Nanobody substitutions against the plasmid maintenance system killer protein

A helical glutamate, ringed by side chains from two loops of the starting nanobody, marks this site on the target, the plasmid maintenance system killer protein from Pseudomonadota. Nearby lie more acidic residues, a hydrophobic patch and short stretches of strand. Every structure and change in binding described here is computed, not measured.

Target sequence: MNIHKNARLTPLRREEMALADLFQTGKTGKIDAKMHKRILVRLDRLEVSEKPEDMNMPGFDFHSLKGFNPTRYTVHVNGPWRITFEFDGNDAAQVDFEQYH

Starting nanobody sequence: EVQLVESGGGVVQPGGSLRLSCAASGFTFEYSALYWYRQAAGIERELIASIGMLGRTNYVDSVKGRFTISRDNSENTMYLQMNSLRAEDTGLYYCTATDLLQFLLLGRRVQYWGQGTLVTVSS

Folding the sequences together gives this model.
């Protein structure tokens, strides 16, 4: 039984919807191809990760975020943008694409 | 409406070869991580090969050098070339996919499974 808080019901922000449109359609007026590739590289790595530290790759600026239970982690994408996540056992959960501030 | 349909299984002698195919529909194949699992009778499913969205492959030691996973995004199809087959390779082979767009959109892994194709290696 999955007992994790809101993994299957996590709401998406507007910026996340624009990103999903980019991946779905291959079109964007807001996200260039360089950012698209950086997101995909990080997600591809996250999919095969078994623990948070597997995301500690050169150029990712991996670290934990204080004040969360369970602990949340972040990797840098570009500019103010980061992918954040936590782990439920060996699986990434609560994955989000967030703007720093 | 998501479908993963395996084919190419059959009966083969030790030392023989088979090529399995997994035809996919109903999700964004090119933005997915793809996997082959196998299950022998009475044993839990075993991950044997993977291919990431960007083409990185991994294999368990028991199949390295004998099996090759590949993908053709234009045909929405993943393959497993199986050479030098052994009796211990007998089992039900499943293809699976994790849709990375769903992973981002929902914040959790969503994995799709095929129904399996049977491979029997016997003399």
């Amino acid at each position: 039984m999955n007992i994790h808080k809101n993994a299957r019901l996590t709401p998406l922000r507007r910026e996340e919807m624009a990103l999903a449109d980019l991946f779905q359609t291959g079109k964007t007026g807001k996200i260039d191809a360089k950012m698209h590739k950086r997101i995909l590289v990080r997600l591809d790595r996250l999919e095969v990760s078994e623990k948070p530290e597997d995301m500690n790759m050169p150029g990712f600026d991996f670290h934990s975020l204080k004040g969360f239970n369970p602990t949340r982690y972040t990797v840098h994408v570009n500019g103010p943008w980061r992918i954040t996540f936590e782990f439920d056992g060996n699986d990434a959960a609560q994955v989000d694409f967030e703007q720093y501030h | 409406e998501v479908q993963l349909v395996e084919s190419g299984g059959g009966v083969v002698q030790p030392g023989g070869s088979l090529r399995l195919s997994c035809a996919a529909s109903g999700f964004t194949f090119e933005y997915s991580a793809l996997y082959w699992y196998r299950q022998a009778a009475g044993i839990e499913r075993e991950l044997i090969a993977s291919i990431g969205m960007l083409g990185r492959t991994n294999y368990v030691d028991s199949v390295k050098g004998r099996f090759t996973i590949s993908r053709d995004n234009s045909e929405n199809t993943m393959y497993l070339q199986m050479n030098s087959l052994r009796a211990e390779d007998t089992g039900l082979y499943y293809c699976t996919a994790t849709d990375l767009l769903q992973f981002l959109l929902l914040g959790r892994r969503v994995q799709y499974w095929g129904q399996g194709t049977l491979v029997t290696v016997s003399s």

Numbering is sequential along each chain and follows no antibody scheme. At the start, binder residues A33, Y35, T98, L100 and R109 surround that glutamate, target E47. CDR2 sits by target D44, while CDR3 covers hydrophobic residues such as target F23, L43 and L46. Each trial alters the running best, initially this nanobody.

Q: How does R108→Q + R109→N change affinity for the target?

A: It is predicted to lower it sharply. In CDR3, R108 has no steady contact, whereas R109 forms salt bridges with target E47 and D91 and hydrogen-bonds to the E47 backbone. The variant cannot be placed reliably on the target. A short, neutral asparagine probably cannot replace those interactions, although this trial does not separate the substitutions.

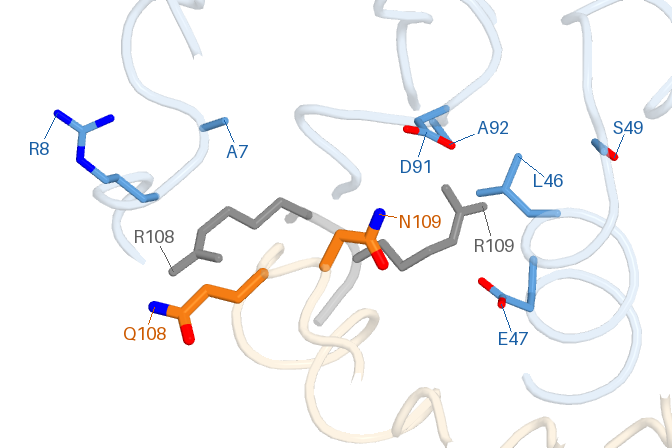
R108→Q + R109→N overlaid on the earlier pose, with old side chains gray, new ones orange and target residues, including E47 and D91, blue. Dashes in these pictures mark polar contacts in a single prediction; the text follows the consensus of the predictions, so the two can differ.

Q: If R109→F is introduced, what happens to binding?

A: Predicted binding decreases greatly, and again no dependable pose emerges. Phenylalanine offers bulk but no charge to pair with target E47 and D91. Since R108 is untouched, replacing R109 alone is enough to do the damage, which suggests that this acidic spot favors a positive partner.

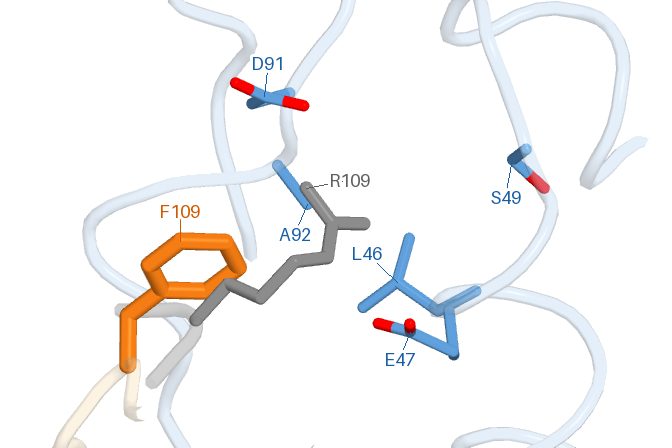
R109→F overlaid on the earlier pose, near target E47 and D91.

Q: Does D99→S leave the target bound more firmly than the running best does?

A: Yes, far more firmly in the model, and it is carried forward. D99 in CDR3 has no lasting contact, but serine hydrogen-bonds to target E16. The backbone of binder T28 also bonds to E16, and binder L101 settles against target E16 and L19, while binder L54 and L104 each lose a contact. Removing a negative charge plausibly lets the loops approach this glutamate.

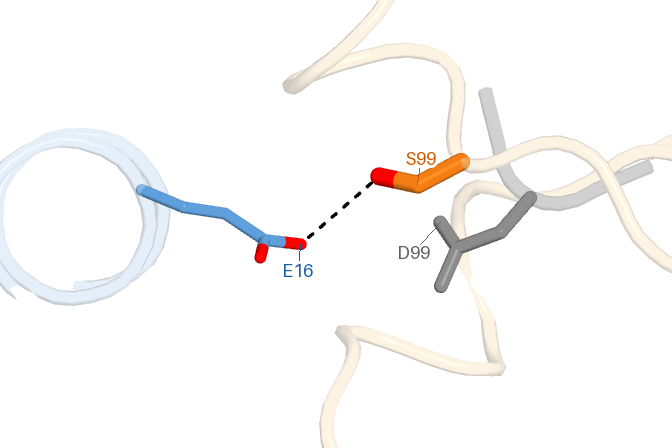
D99→S beside target E16.

Q: Rank Y31→L + F103→N against the running best: which binds more strongly?

A: The running best, by a wide predicted margin. Y31 in CDR1 rests on target F23 and L40, and F103 in CDR3 fits among target L46, E47, A92 and V95. With both rings gone, the binder's placement is uncertain. Lost hydrophobic packing is a likely cause, but neither substitution can be singled out.

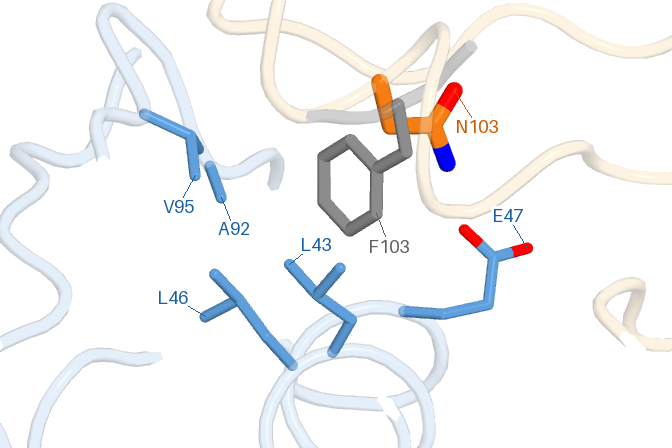
F103→N overlaid on the earlier pose, among target L46, E47, A92 and V95.

Q: Where does the G107→T variant land relative to the running best?

A: About on par in predicted binding, so glycine stays. This CDR3 position makes backbone-to-backbone hydrogen bonds with target Q94 and V95. Threonine keeps them and adds packing against both residues. Binder T28 and E30 also gain contacts, yet the additions bring no clear benefit.

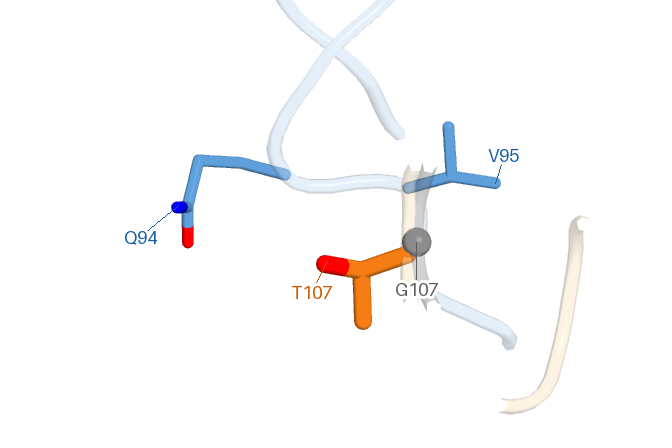
G107→T beside target Q94 and V95.

Q: How does Q102→Y + G107→I change affinity?

A: It is expected to lower it greatly. Q102 in CDR3 hydrogen-bonds to target E16; tyrosine bonds to target E15 instead and lies against E15, E16 and L19. Isoleucine at 107 loses the backbone bonds to target Q94 and V95 and touches target M1. The pose shifts, and binder L101 and F103 lose some packing. The broken backbone pairing may matter, but either substitution could drive the movement.

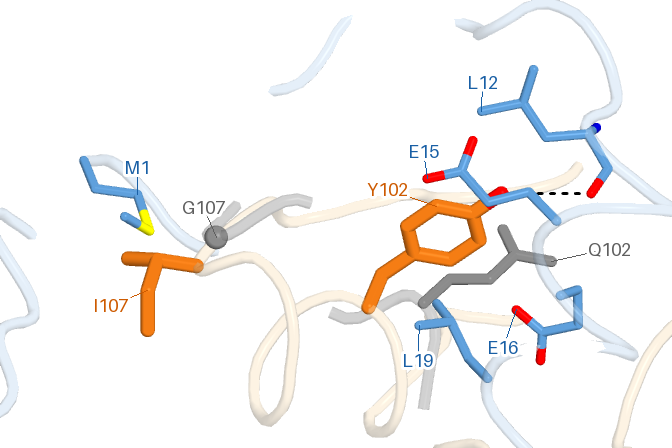
Q102→Y + G107→I near target M1, E15, E16 and L19, with the old binder overlaid on the new pose.

Q: What happens to binding when L104→V is introduced?

A: Computed binding drops steeply. L104 in CDR3 reaches target L43, whereas valine meets target L19 and F23 in a shifted pose. Binder T28 and S99 lose hydrogen bonds to target E16, although CDR2 gains contacts. Both side chains are hydrophobic, so leucine's length and shape seem to be what counts.

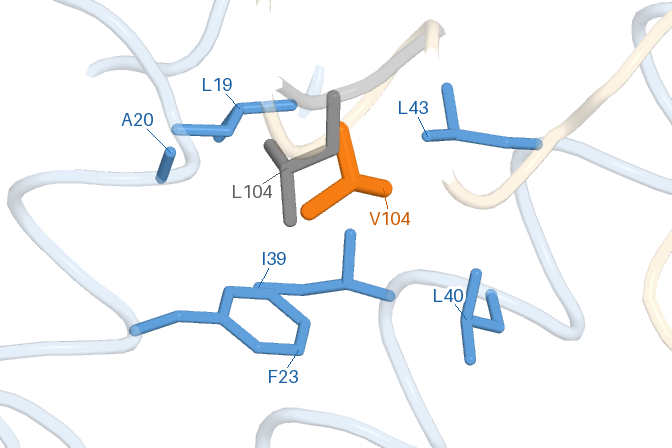
L104→V near target L19, F23 and L43, with the old binder overlaid on the new pose.

Q: Is the target held more firmly with G107→K than with the running best?

A: No, less firmly, according to the prediction. Lysine preserves the backbone bonds to target Q94 and V95, leans on Q94 and adds a salt bridge with target D96. These favorable-looking contacts do not explain the decline.

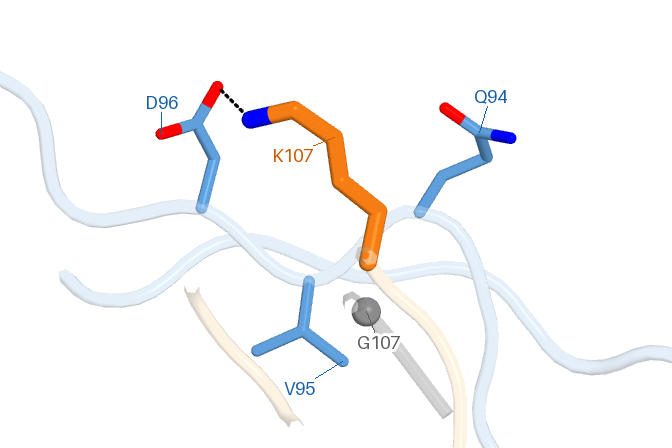
G107→K beside target Q94, V95 and D96.

Q: Which binds more strongly, the L54→H variant or the running best?

A: Neither; they look about equivalent in the model, and leucine stays. L54 in CDR2 only grazes target V41 and D44. Histidine rests against V41 and hydrogen-bonds to D44, but the cost of taking polar groups out of water may cancel that gain.

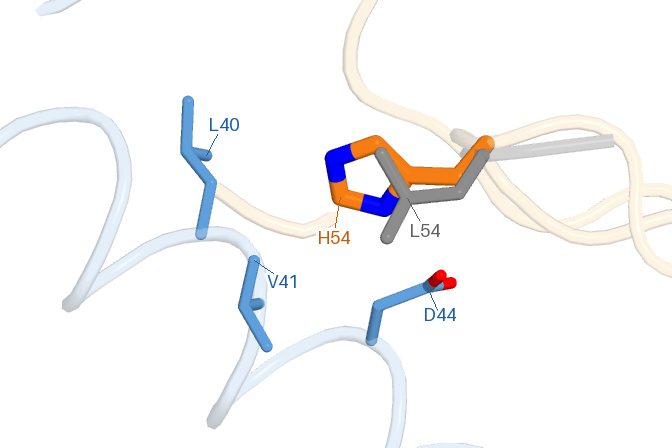
L54→H near target L40, V41 and D44.

Q: Where does M53→S land relative to the running best?

A: Above it in predicted binding, so it becomes the running best. M53 in CDR2 touches target L40 and makes a backbone hydrogen bond to target D44. Serine gives up the L40 contact, keeps the backbone bond and adds a side-chain bond to D44. A small hydroxyl appears to suit this carboxylate. New contacts from binder T28 to target R13 and E16, and from binder Y35 to target V48, may also help.

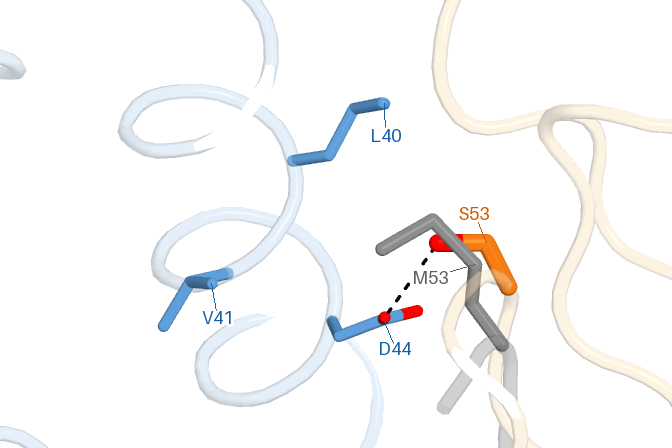
M53→S near target L40, V41 and D44.

Q: What does L54→V + L106→R do to affinity?

A: It lowers predicted affinity substantially. L54 now lies against target K37 and V41; valine loses K37, keeps V41 and makes a backbone bond to target D44. At 106 in CDR3, arginine touches target L12 as leucine does. Elsewhere, binder T28 loses hydrogen bonds to target R13 and E16, and binder A33 leaves target E47. Those losses may contribute, but cannot be assigned to one substitution.

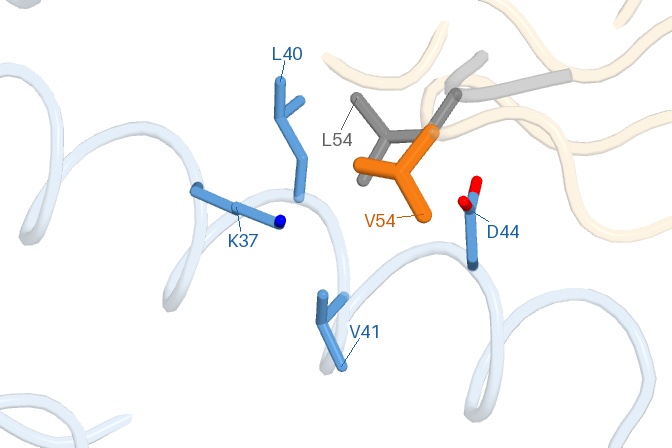
L54→V near target K37, V41 and D44.

Q: Suppose G107→T is introduced with S53 now in place. What happens to binding?

A: Modelled binding decreases greatly. Threonine retains glycine's backbone bonds to target Q94 and V95 and touches Q94, while binder T28 loses its bond to target R13. These modest changes hardly explain so large a drop. The same substitution is roughly neutral alongside M53, so a result in one background may not transfer to another.

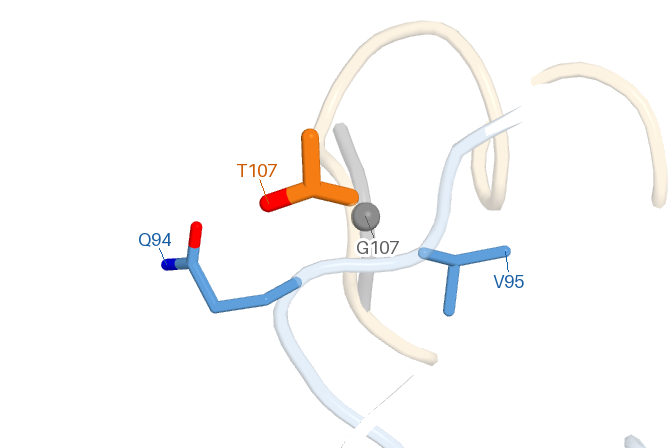
G107→T next to target Q94 and V95.

Q: Does L106→D give a firmer hold on the target than the running best has?

A: No, the predicted hold is weaker. Leucine's packing against target L12 gives way to a salt bridge with target R14. The pose moves, and binder T28 trades its bonds to target R13 and E16 for bonds to E15. The new charge pair apparently does not repay the lost packing and the rearrangement.

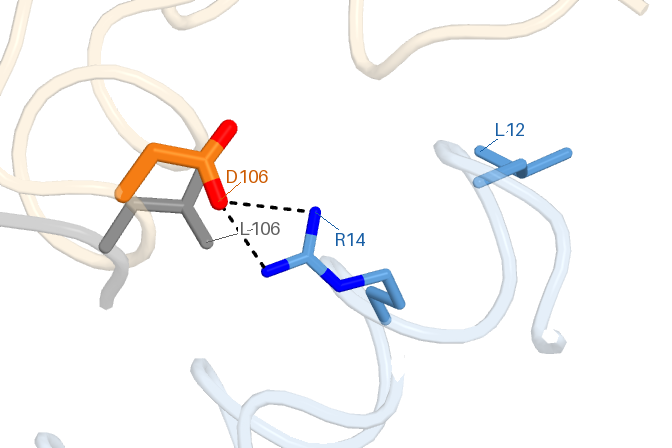
L106→D near target L12 and R14.

Q: Rank L100→R + Q102→L against the running best: which is the stronger binder?

A: The running best is predicted to be much stronger. L100 in CDR3 nestles against target L43, D44 and E47, while Q102 contacts target L12 and hydrogen-bonds to E16. No trustworthy pose is found for the variant. Arginine may fit poorly despite the nearby acids, and a leucine side chain cannot hydrogen-bond, but their separate effects are unknown.

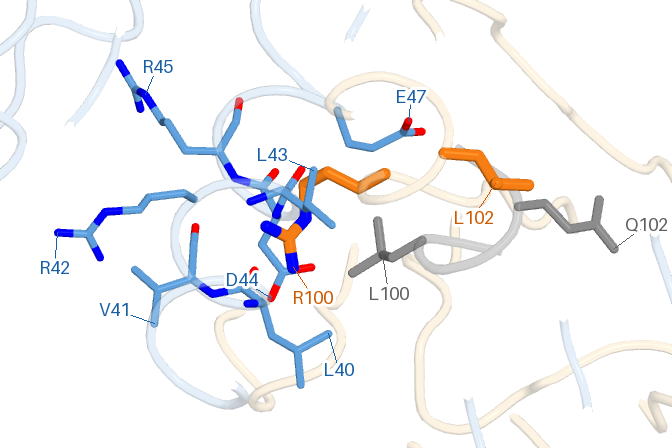
L100→R + Q102→L overlaid on the earlier pose, with target L43, D44 and E47.

Q: Where does Y31→N + T98→V stand relative to the running best?

A: Far below it in computed binding. Y31 covers target F23, Q24 and L40, of which asparagine reaches only L40. Valine at 98 in CDR3 still touches target E47 but lacks the hydroxyl that bonds to it. Binder T28 and L105 lose contacts too. The reduced packing, the missing hydrogen bond or both could be responsible.

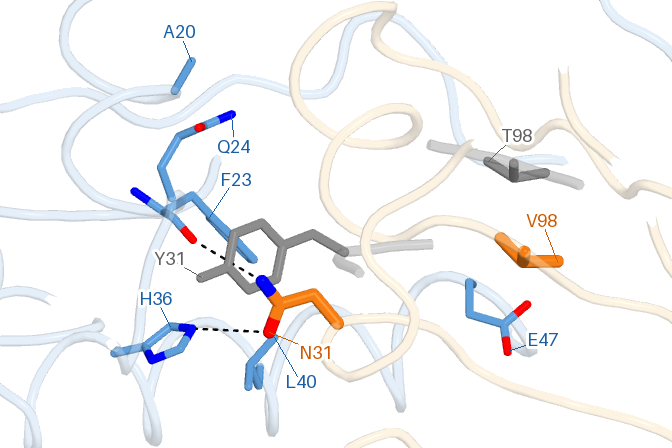
Y31→N + T98→V with target F23, Q24, L40 and E47.

Q: How does Y35→K + G52→D change affinity for the target?

A: It is predicted to raise it, and both substitutions are kept. Y35 in CDR1 hydrogen-bonds to target E47 and lies against E47 and V48; lysine replaces this with a salt bridge to E47. G52 in CDR2 scarcely reaches target D44, whereas aspartate presses against it, bringing like charges close. The salt bridge may outweigh that repulsion, but neither substitution is tested alone.

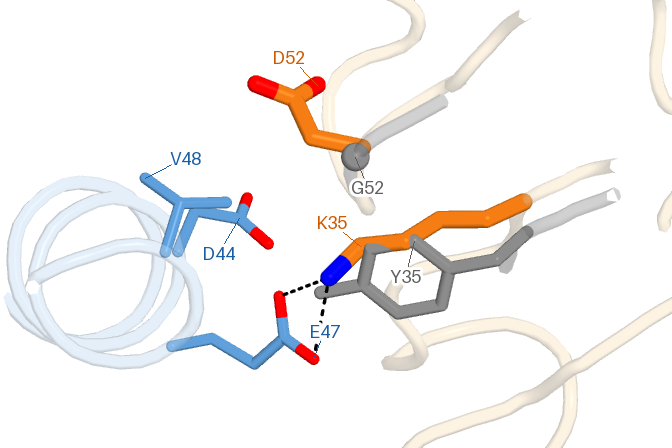
Y35→K + G52→D with target D44, E47 and V48.

The overall best design carries Y35→K + G52→D + M53→S + D99→S. It is predicted to bind far better than the start, and its interface is modelled with confidence.

Final nanobody sequence: EVQLVESGGGVVQPGGSLRLSCAASGFTFEYSALKWYRQAAGIERELIASIDSLGRTNYVDSVKGRFTISRDNSENTMYLQMNSLRAEDTGLYYCTATSLLQFLLLGRRVQYWGQGTLVTVSS

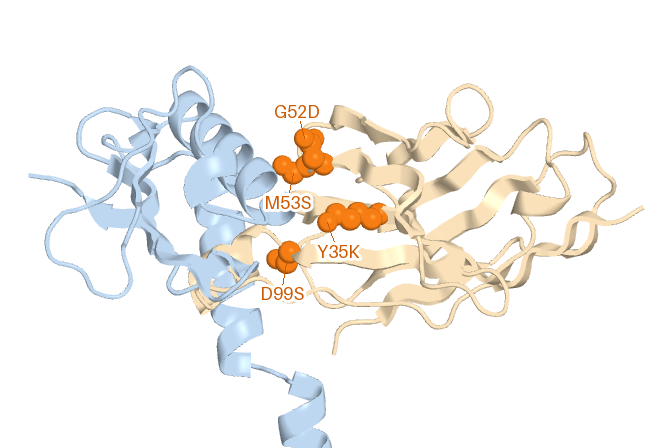
The whole final complex, with the target pale blue, the binder pale orange and side chains that differ from the start as orange spheres.

The predictions favor a binder that meets three target acids with hydrogen-bond donors or positive charge. Target E47 takes binder K35, R109 and the hydroxyl of T98. Target E16 takes binder T28, Q102 and a small, neutral serine at 99 in preference to aspartate. Target D44 favors serine over methionine at binder position 53; the value of the neighboring D52 by itself is unknown.

Between these polar anchors, the predictions favor hydrophobic packing from binder leucines at 100, 101, 104 and 106 and aromatic rings at 31 and 103, although only 104 and 106 are probed by single substitutions. Glycine is the safest choice at 107, where the backbone pairs with target Q94 and V95. The predictions argue against removing the charge at 109, shortening L104 or putting an acid at 106, and against assuming that an extra salt bridge or contact will strengthen binding.